# Fitting a minibinder to a thioesterase domain

A tryptophan stands out on one strand of this target's site, beside a helical patch of leucines and alanines that also carries an arginine. The target is a thioesterase domain-containing protein from Xylariomycetidae, and the binder has 66 residues. Nothing here is measured: every structure and every effect on binding is a computed prediction.

Target sequence: MASTPDSTPSDLAHFLRIPWCAKYLNEPLVHVWAPPPSRILKPTGEDTLWSTTLNTRETFSAFIAFYNKPEQPTARVDQVRAFLTADHGLQGYPGVIHGGIVATILDEVTGLLPTLNRDRTAFPRISYMTAYLNTTYRQPVRTPATILVSATITKSEGRKLYIKGTIQDEAGTVLAEADVLFVALKHRL

Starting binder: MAIFLDLSPLAKNLYGLIDEREDGKYNVWYFTRDGNIFSVSGEEADTEEEAYEILLEVAKTLAAES

Predicted starting complex, target first:
Amino acid sequence: MASTPDSTPSDLAHFLRIPWCAKYLNEPLVHVWAPPPSRILKPTGEDTLWSTTLNTRETFSAFIAFYNKPEQPTARVDQVRAFLTADHGLQGYPGVIHGGIVATILDEVTGLLPTLNRDRTAFPRISYMTAYLNTTYRQPVRTPATILVSATITKSEGRKLYIKGTIQDEAGTVLAEADVLFVALKHRL
Amino acid sequence: MAIFLDLSPLAKNLYGLIDEREDGKYNVWYFTRDGNIFSVSGEEADTEEEAYEILLEVAKTLAAES
């Protein structure tokens, strides 16, 4: 992706044109992360999956994240949400997102929380590794569609970070969810 | 029926989006960039001309504040 096609925030504009999405973005104290870091291909090749492979018209054509700005600048952000627009290239059964991709969405968006909190200096600058991603499929996630994904810290204990992820449609129906454990790594160099 | 505007020549890091609704009115979105973080505000206009006027006034206000 070297980029979006230009220097403008086209994904943000995309969701602002979808009325049910725009309501979330036009709320007091909302900060919009556009694009999230995984949509940017790094020189090392880090994030190729989300920046390139899953960043096409036929897969995820738009992806933004957003969160409420905490009162204190260094306070931990406990919830991040995301809008994604998904298309036919992600289907397993016709018109239904492949179950592995549903898990991939939940893994990505829940992973934004440790990333955001490191960037805000609320967490130490260390890596987190997924210990488990327990996904529950409640209803089909349709495609094409725009979805709301939410990630909320439910518990933080030492090096363990527990996050609940959900995928919802425009009606607010929970289509899928995950219980995720991230573990902060200790790394000697 | 949507018009995206790079307003950065008028006010640093400012963008606008004018989106015509089915009722014939306009959503006027404007947003400012700080790296990859945006803050979004919305207003309503009755005509396309008013939508542009809103964005120009926002740009003028922001330019004066910097």

The binder's strands lie across the helical patch, and its fourth strand pairs with the target's backbone at Val32. Each trial makes mutations in the parent, the best binder so far, and is compared with it.

## Trial 1

What does F31L/S39T do to the starting binder?

Prediction: The pair boosts binding and becomes the parent. On the third strand, binder Phe31 covers target Pro9, Leu12 and Leu16, whereas the smaller leucine meets only Leu12. Binder Thr39, like the serine, just grazes target Val30 and His31. The contacts do not explain the gain, though threonine generally suits a strand.

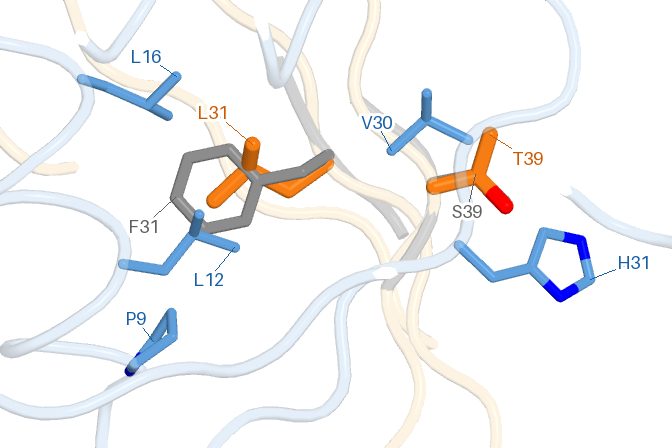
F31L/S39T near target Pro9, Leu12, Leu16, Val30 and His31, with old side chains gray, new ones orange and target residues blue. In every panel, a dashed line is a polar contact in that particular model; the text counts only contacts that most of the models share.

## Trial 2

How does I37L/F38Y, on the fourth strand, fare?

Prediction: Computed binding goes down, so the parent stays. Binder residue 37 keeps target Trp33 but trades His31 for Tyr67, while binder Thr39 picks up His31. Binder Tyr38 retains all the phenylalanine's contacts. Its hydroxyl may sit poorly in nonpolar surroundings, or leucine may support the strand less well than isoleucine.

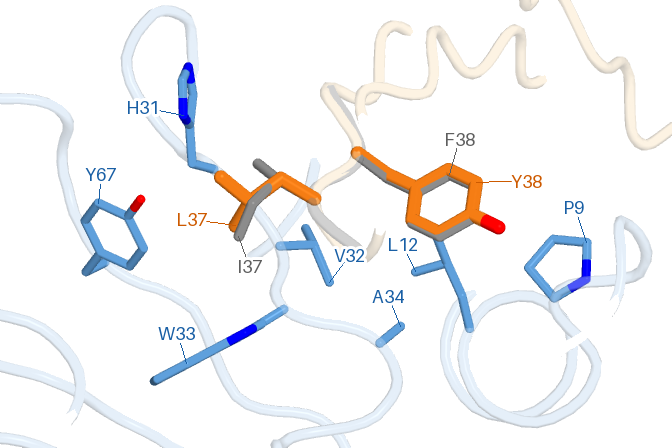
I37L/F38Y with target Pro9, Leu12, His31, Val32, Trp33, Ala34 and Tyr67.

## Trial 3

What follows from F38I/V40T on the same strand?

Prediction: The pair is very damaging and is dropped. Binder Ile38 still meets target Pro9 and Leu12 but no longer reaches Ala34. Binder Thr40 gives up valine's contact with target Leu16 and hydrogen-bonds to the Leu25 backbone. That bond apparently cannot repay the thinner hydrophobic cover.

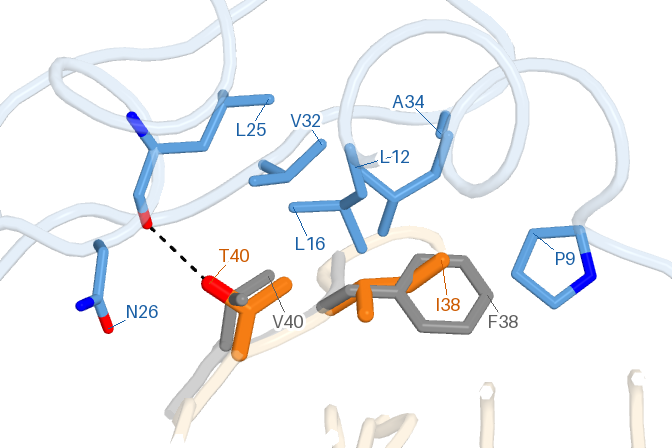
F38I/V40T with target Pro9, Leu12, Leu16, Leu25, Asn26, Val32 and Ala34.

## Trial 4

What is the effect of L17Q/N36Y?

Prediction: It diminishes binding, and the parent is retained. On the second strand, binder Gln17 hydrogen-bonds to the target's Ala13 backbone but loses leucine's contact with Leu16. The salt bridge from binder Asp19 to target Arg17 also disappears. In a binder loop, Tyr36 adds packing against target Ala34 and Ile40, evidently too little to compensate.

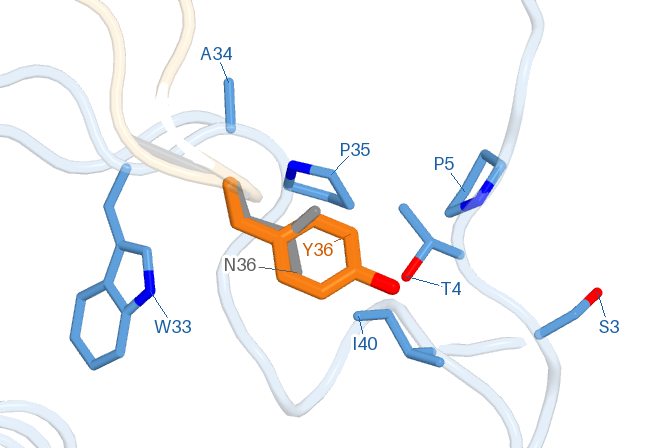
N36Y with target Trp33, Ala34, Pro35 and Ile40 among the residues drawn.

## Trial 5

How does the binder respond to L17F/G42T?

Prediction: Computed binding falls sharply, and neither mutation is kept. Binder Phe17 holds target Ala13 and Leu16 and adds Arg17. On the fourth strand, Thr42 rests against target Asn26, replacing the hydrogen bond from the glycine backbone. The lost bond or crowding by either larger side chain could be responsible.

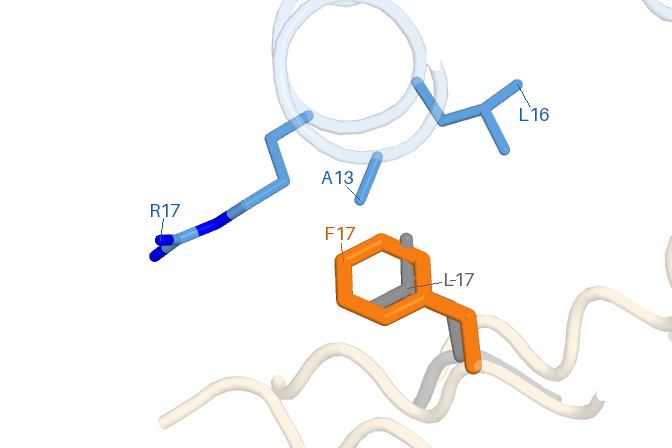
L17F with target Ala13, Leu16 and Arg17.

## Trial 6

What happens with N36I/V40L?

Prediction: The pair is severely damaging and is discarded. The complex cannot be modelled reliably, so the new contacts are unknown. In the parent, binder Asn36 bonds backbone to backbone with target Ala34 and touches Pro35, while Val40 sits against target Leu12 and Leu16. Isoleucine may strain the loop, or leucine may overfill valine's place.

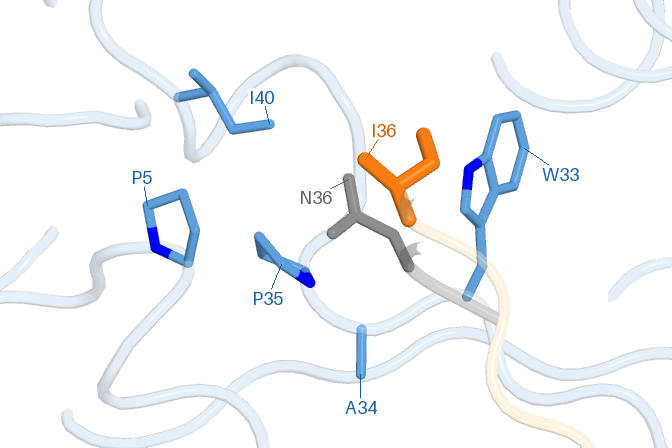
N36I with target Pro5, Trp33, Ala34, Pro35 and Ile40.

## Trial 7

Where does D19S/F38M lead?

Prediction: Computed binding drops steeply, leaving the parent in place. No dependable binding arrangement emerges. Serine removes the charge that pairs binder Asp19 with target Arg17, and flexible methionine replaces the ring lying on target Pro9, Leu12 and Ala34. Either loss might undo the interface.

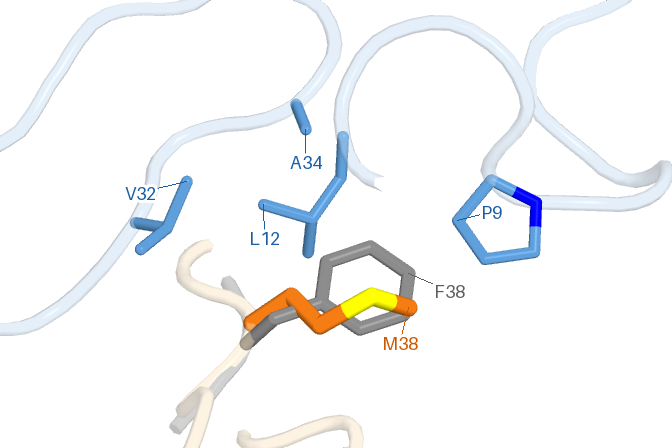
F38M, laid onto the earlier design's pose, with target Pro9, Leu12, Val32 and Ala34.

## Trial 8

What does L31M/R33Y do on the third strand?

Prediction: The pair is advantageous and becomes the parent. Binder Met31 meets target Leu12, as leucine does. Binder Arg33 has a salt bridge to target Asp6 and a hydrogen bond to the Pro5 backbone, whereas Tyr33 makes no lasting contact. Binder Asn36 gains a hydrogen bond to the target's Pro35 backbone. The arginine's bonds seem dispensable, but the source of the gain is unclear.

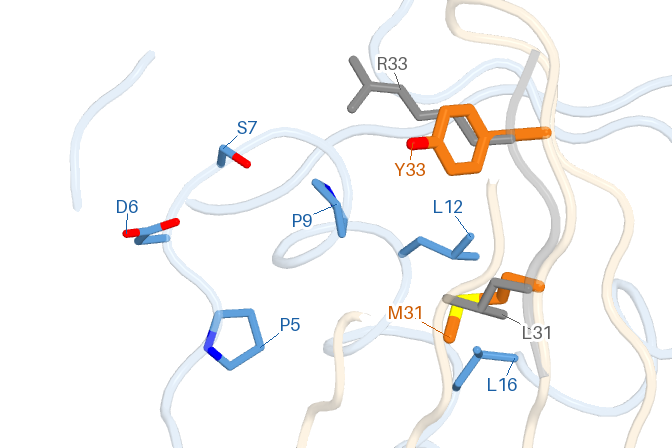
L31M/R33Y with target Pro5, Asp6, Ser7, Pro9, Leu12 and Leu16.

## Trial 9

How does P9Q/W29F compare with the parent?

Prediction: It diminishes binding and is set aside. On the third strand, binder Phe29 keeps target Leu16 and Ala22 but lacks tryptophan's reach to Asn26. Binder Phe4 gains target Thr8 and Ala13. Binder loop residue 9 has no persistent target contact in either form, so any cost of removing its proline is probably indirect.

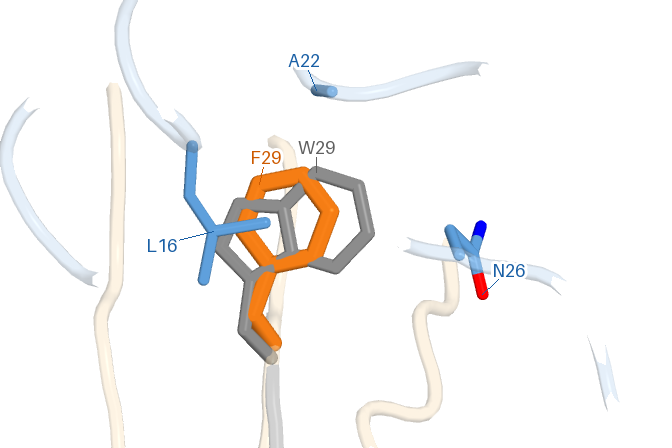
W29F with target Leu16, Ala22 and Asn26.

## Trial 10

What comes of A2I/V40L?

Prediction: Computed binding goes down a long way, and the parent stands. On the first strand, binder Ile2 touches target Arg17 just as alanine does. Binder Leu40 adds target Asn26, and binder Phe4 and Asn36 gain packing. However, binder Leu17 loses target Leu16, and Gly42 loses its bond to Asn26. The longer residue at 40 may be displacing its neighbours.

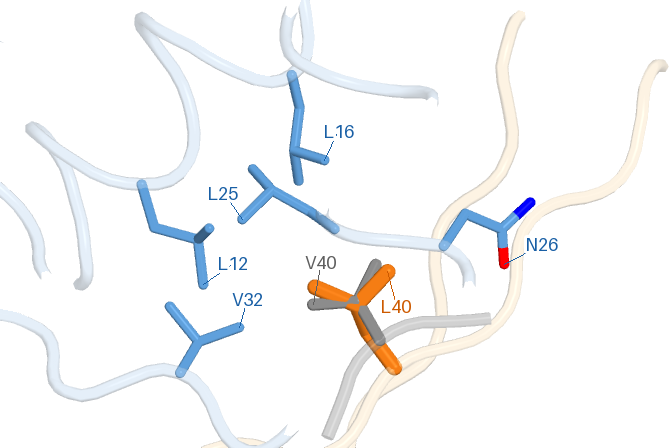
V40L with target Leu12, Leu16, Leu25, Asn26 and Val32.

## Trial 11

What is the result of W29F/G42S?

Prediction: The pair is tolerated, with computed binding about level, and the parent is unchanged. Binder Phe29 again misses target Asn26. Binder Ser42 keeps the backbone hydrogen bond to that asparagine and adds one from its side chain, which may offset the smaller ring.

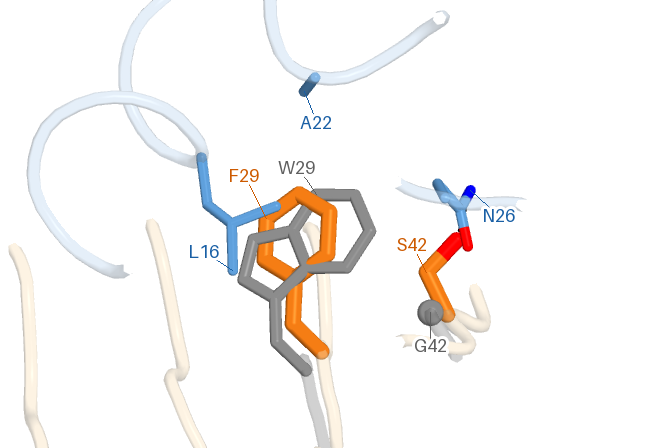
W29F/G42S with target Leu16, Ala22 and Asn26.

## Trial 12

How does F4I/L56A affect the binder?

Prediction: Computed binding goes up, and this variant becomes the parent. On the first strand, binder Phe4 touches target Pro9, whereas Ile4 sits against Thr8 and Ala13. Binder Tyr15 gains target Thr8, while Asn36 loses its bond to the Pro35 backbone. The compact isoleucine may fit better, although Ala56, in the binder's helix and without stable target contacts, could contribute indirectly.

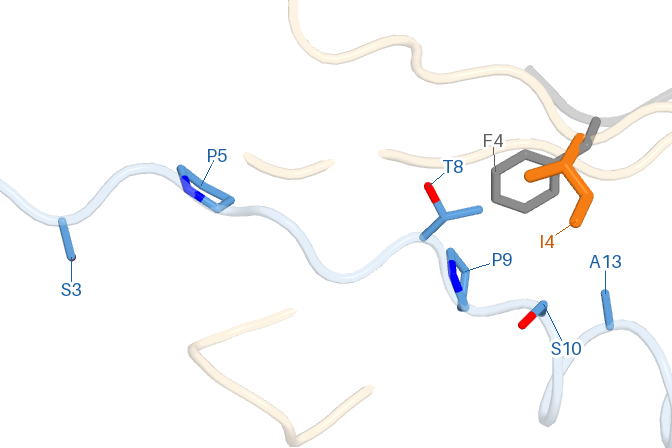
F4I with target Thr8, Pro9, Ser10 and Ala13 among the residues drawn.

## Trial 13

What does L17I/N36D bring?

Prediction: It greatly diminishes binding and is not carried forward. Binder Ile17 keeps target Ala13 but loses Leu16, perhaps because it branches closer to the backbone than leucine. Binder Asp36 keeps the backbone bond to target Ala34 but leaves Pro35, and its charge forms no salt bridge.

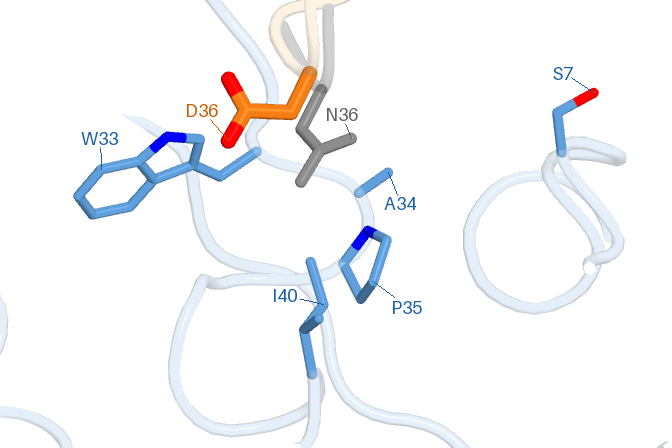
N36D with target Ser7, Trp33, Ala34, Pro35 and Ile40.

## Trial 14

How does I4M/V40W turn out?

Prediction: The pair is highly damaging, so the parent remains. The binder's placement is too uncertain to read contacts from. Tryptophan is probably too bulky for binder Val40's spot against target Leu12 and Leu16, though replacing binder Ile4 beside target Thr8 and Ala13 may also matter.

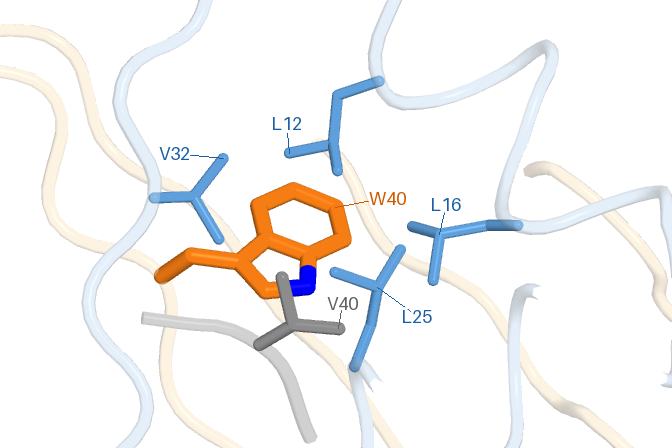
V40W with target Leu12, Leu16, Leu25 and Val32.

## Trial 15

What changes with W29F/Y33R?

Prediction: Computed binding declines, and the pair is left behind. Binder Phe29 holds only target Leu16, losing Ala22 and Asn26, and the restored binder Arg33 finds no regular partner. Binder Met31 gains target Leu16, while Tyr15 swaps packing on target Thr8 for a bond to the Ser7 backbone. The ring's reduced coverage is a plausible cause.

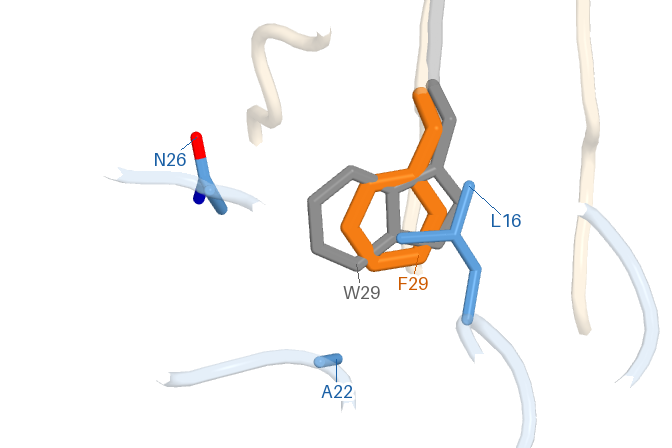
W29F with target Leu16, Ala22 and Asn26.

## Trial 16

What is the effect of L17V/M31W?

Prediction: Binding is strongly diminished, and the parent is kept. Binder Val17 retains target Ala13 but falls short of Leu16. Binder Trp31 meets target Pro9 and Leu12, as methionine does in this parent. Despite some new contacts along the target's strand, binder Phe38 loses target Pro9, Tyr15 loses Thr8, and Asn36 stops packing against Pro35. The large ring may be crowding the interface.

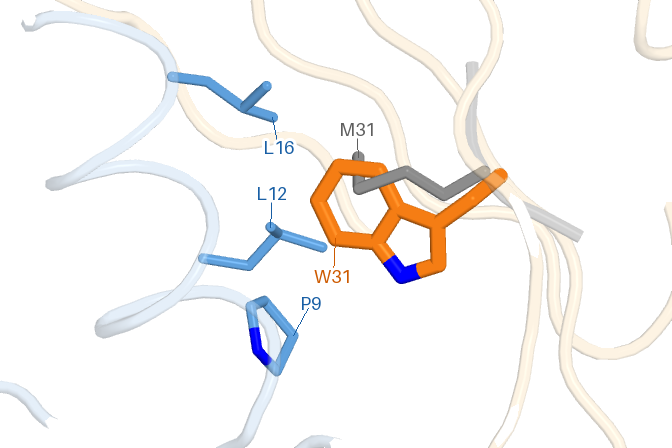
M31W with target Pro9, Leu12 and Leu16.

## What this target wants

The best design comes from trial 12 and carries F4I/F31M/R33Y/S39T/L56A. It is predicted to bind far better than the starting binder, with a confidently modelled interface.

Final binder: MAIILDLSPLAKNLYGLIDEREDGKYNVWYMTYDGNIFTVSGEEADTEEEAYEILAEVAKTLAAES

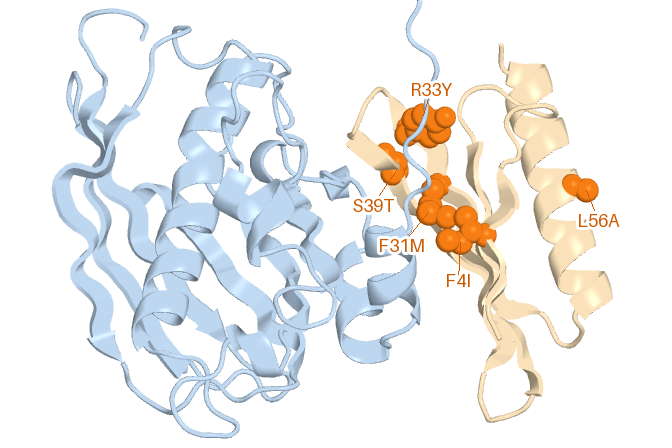
The final complex, with the target pale blue, the binder pale orange and side chains that differ from the start as orange spheres.

Because mutations come in pairs, preferences at single positions are inferences. The predictions favor closely fitted hydrophobic side chains over target Pro9, Leu12, Ala13 and Leu16. On the binder, that means leucine at 17, phenylalanine at 38 and valine at 40, with isoleucine at 4 and methionine at 31. Binder Trp29 extends this cover to target Ala22 and Asn26; phenylalanine there holds level only alongside Ser42.

Around this core, the predictions favor keeping the backbone bonds from binder Phe38 and Asn36 to target Val32 and Ala34, with binder Ile37 against target His31 and Trp33. They also favor binder Asp19 opposite target Arg17, and a small residue at binder position 42 that bonds to target Asn26.

They disfavor larger or polar residues at binder position 40, and every variant that replaces binder Leu17, Asn36 or Phe38 loses computed binding. Extra contacts are a poor guide when they cost coverage of the target's leucines.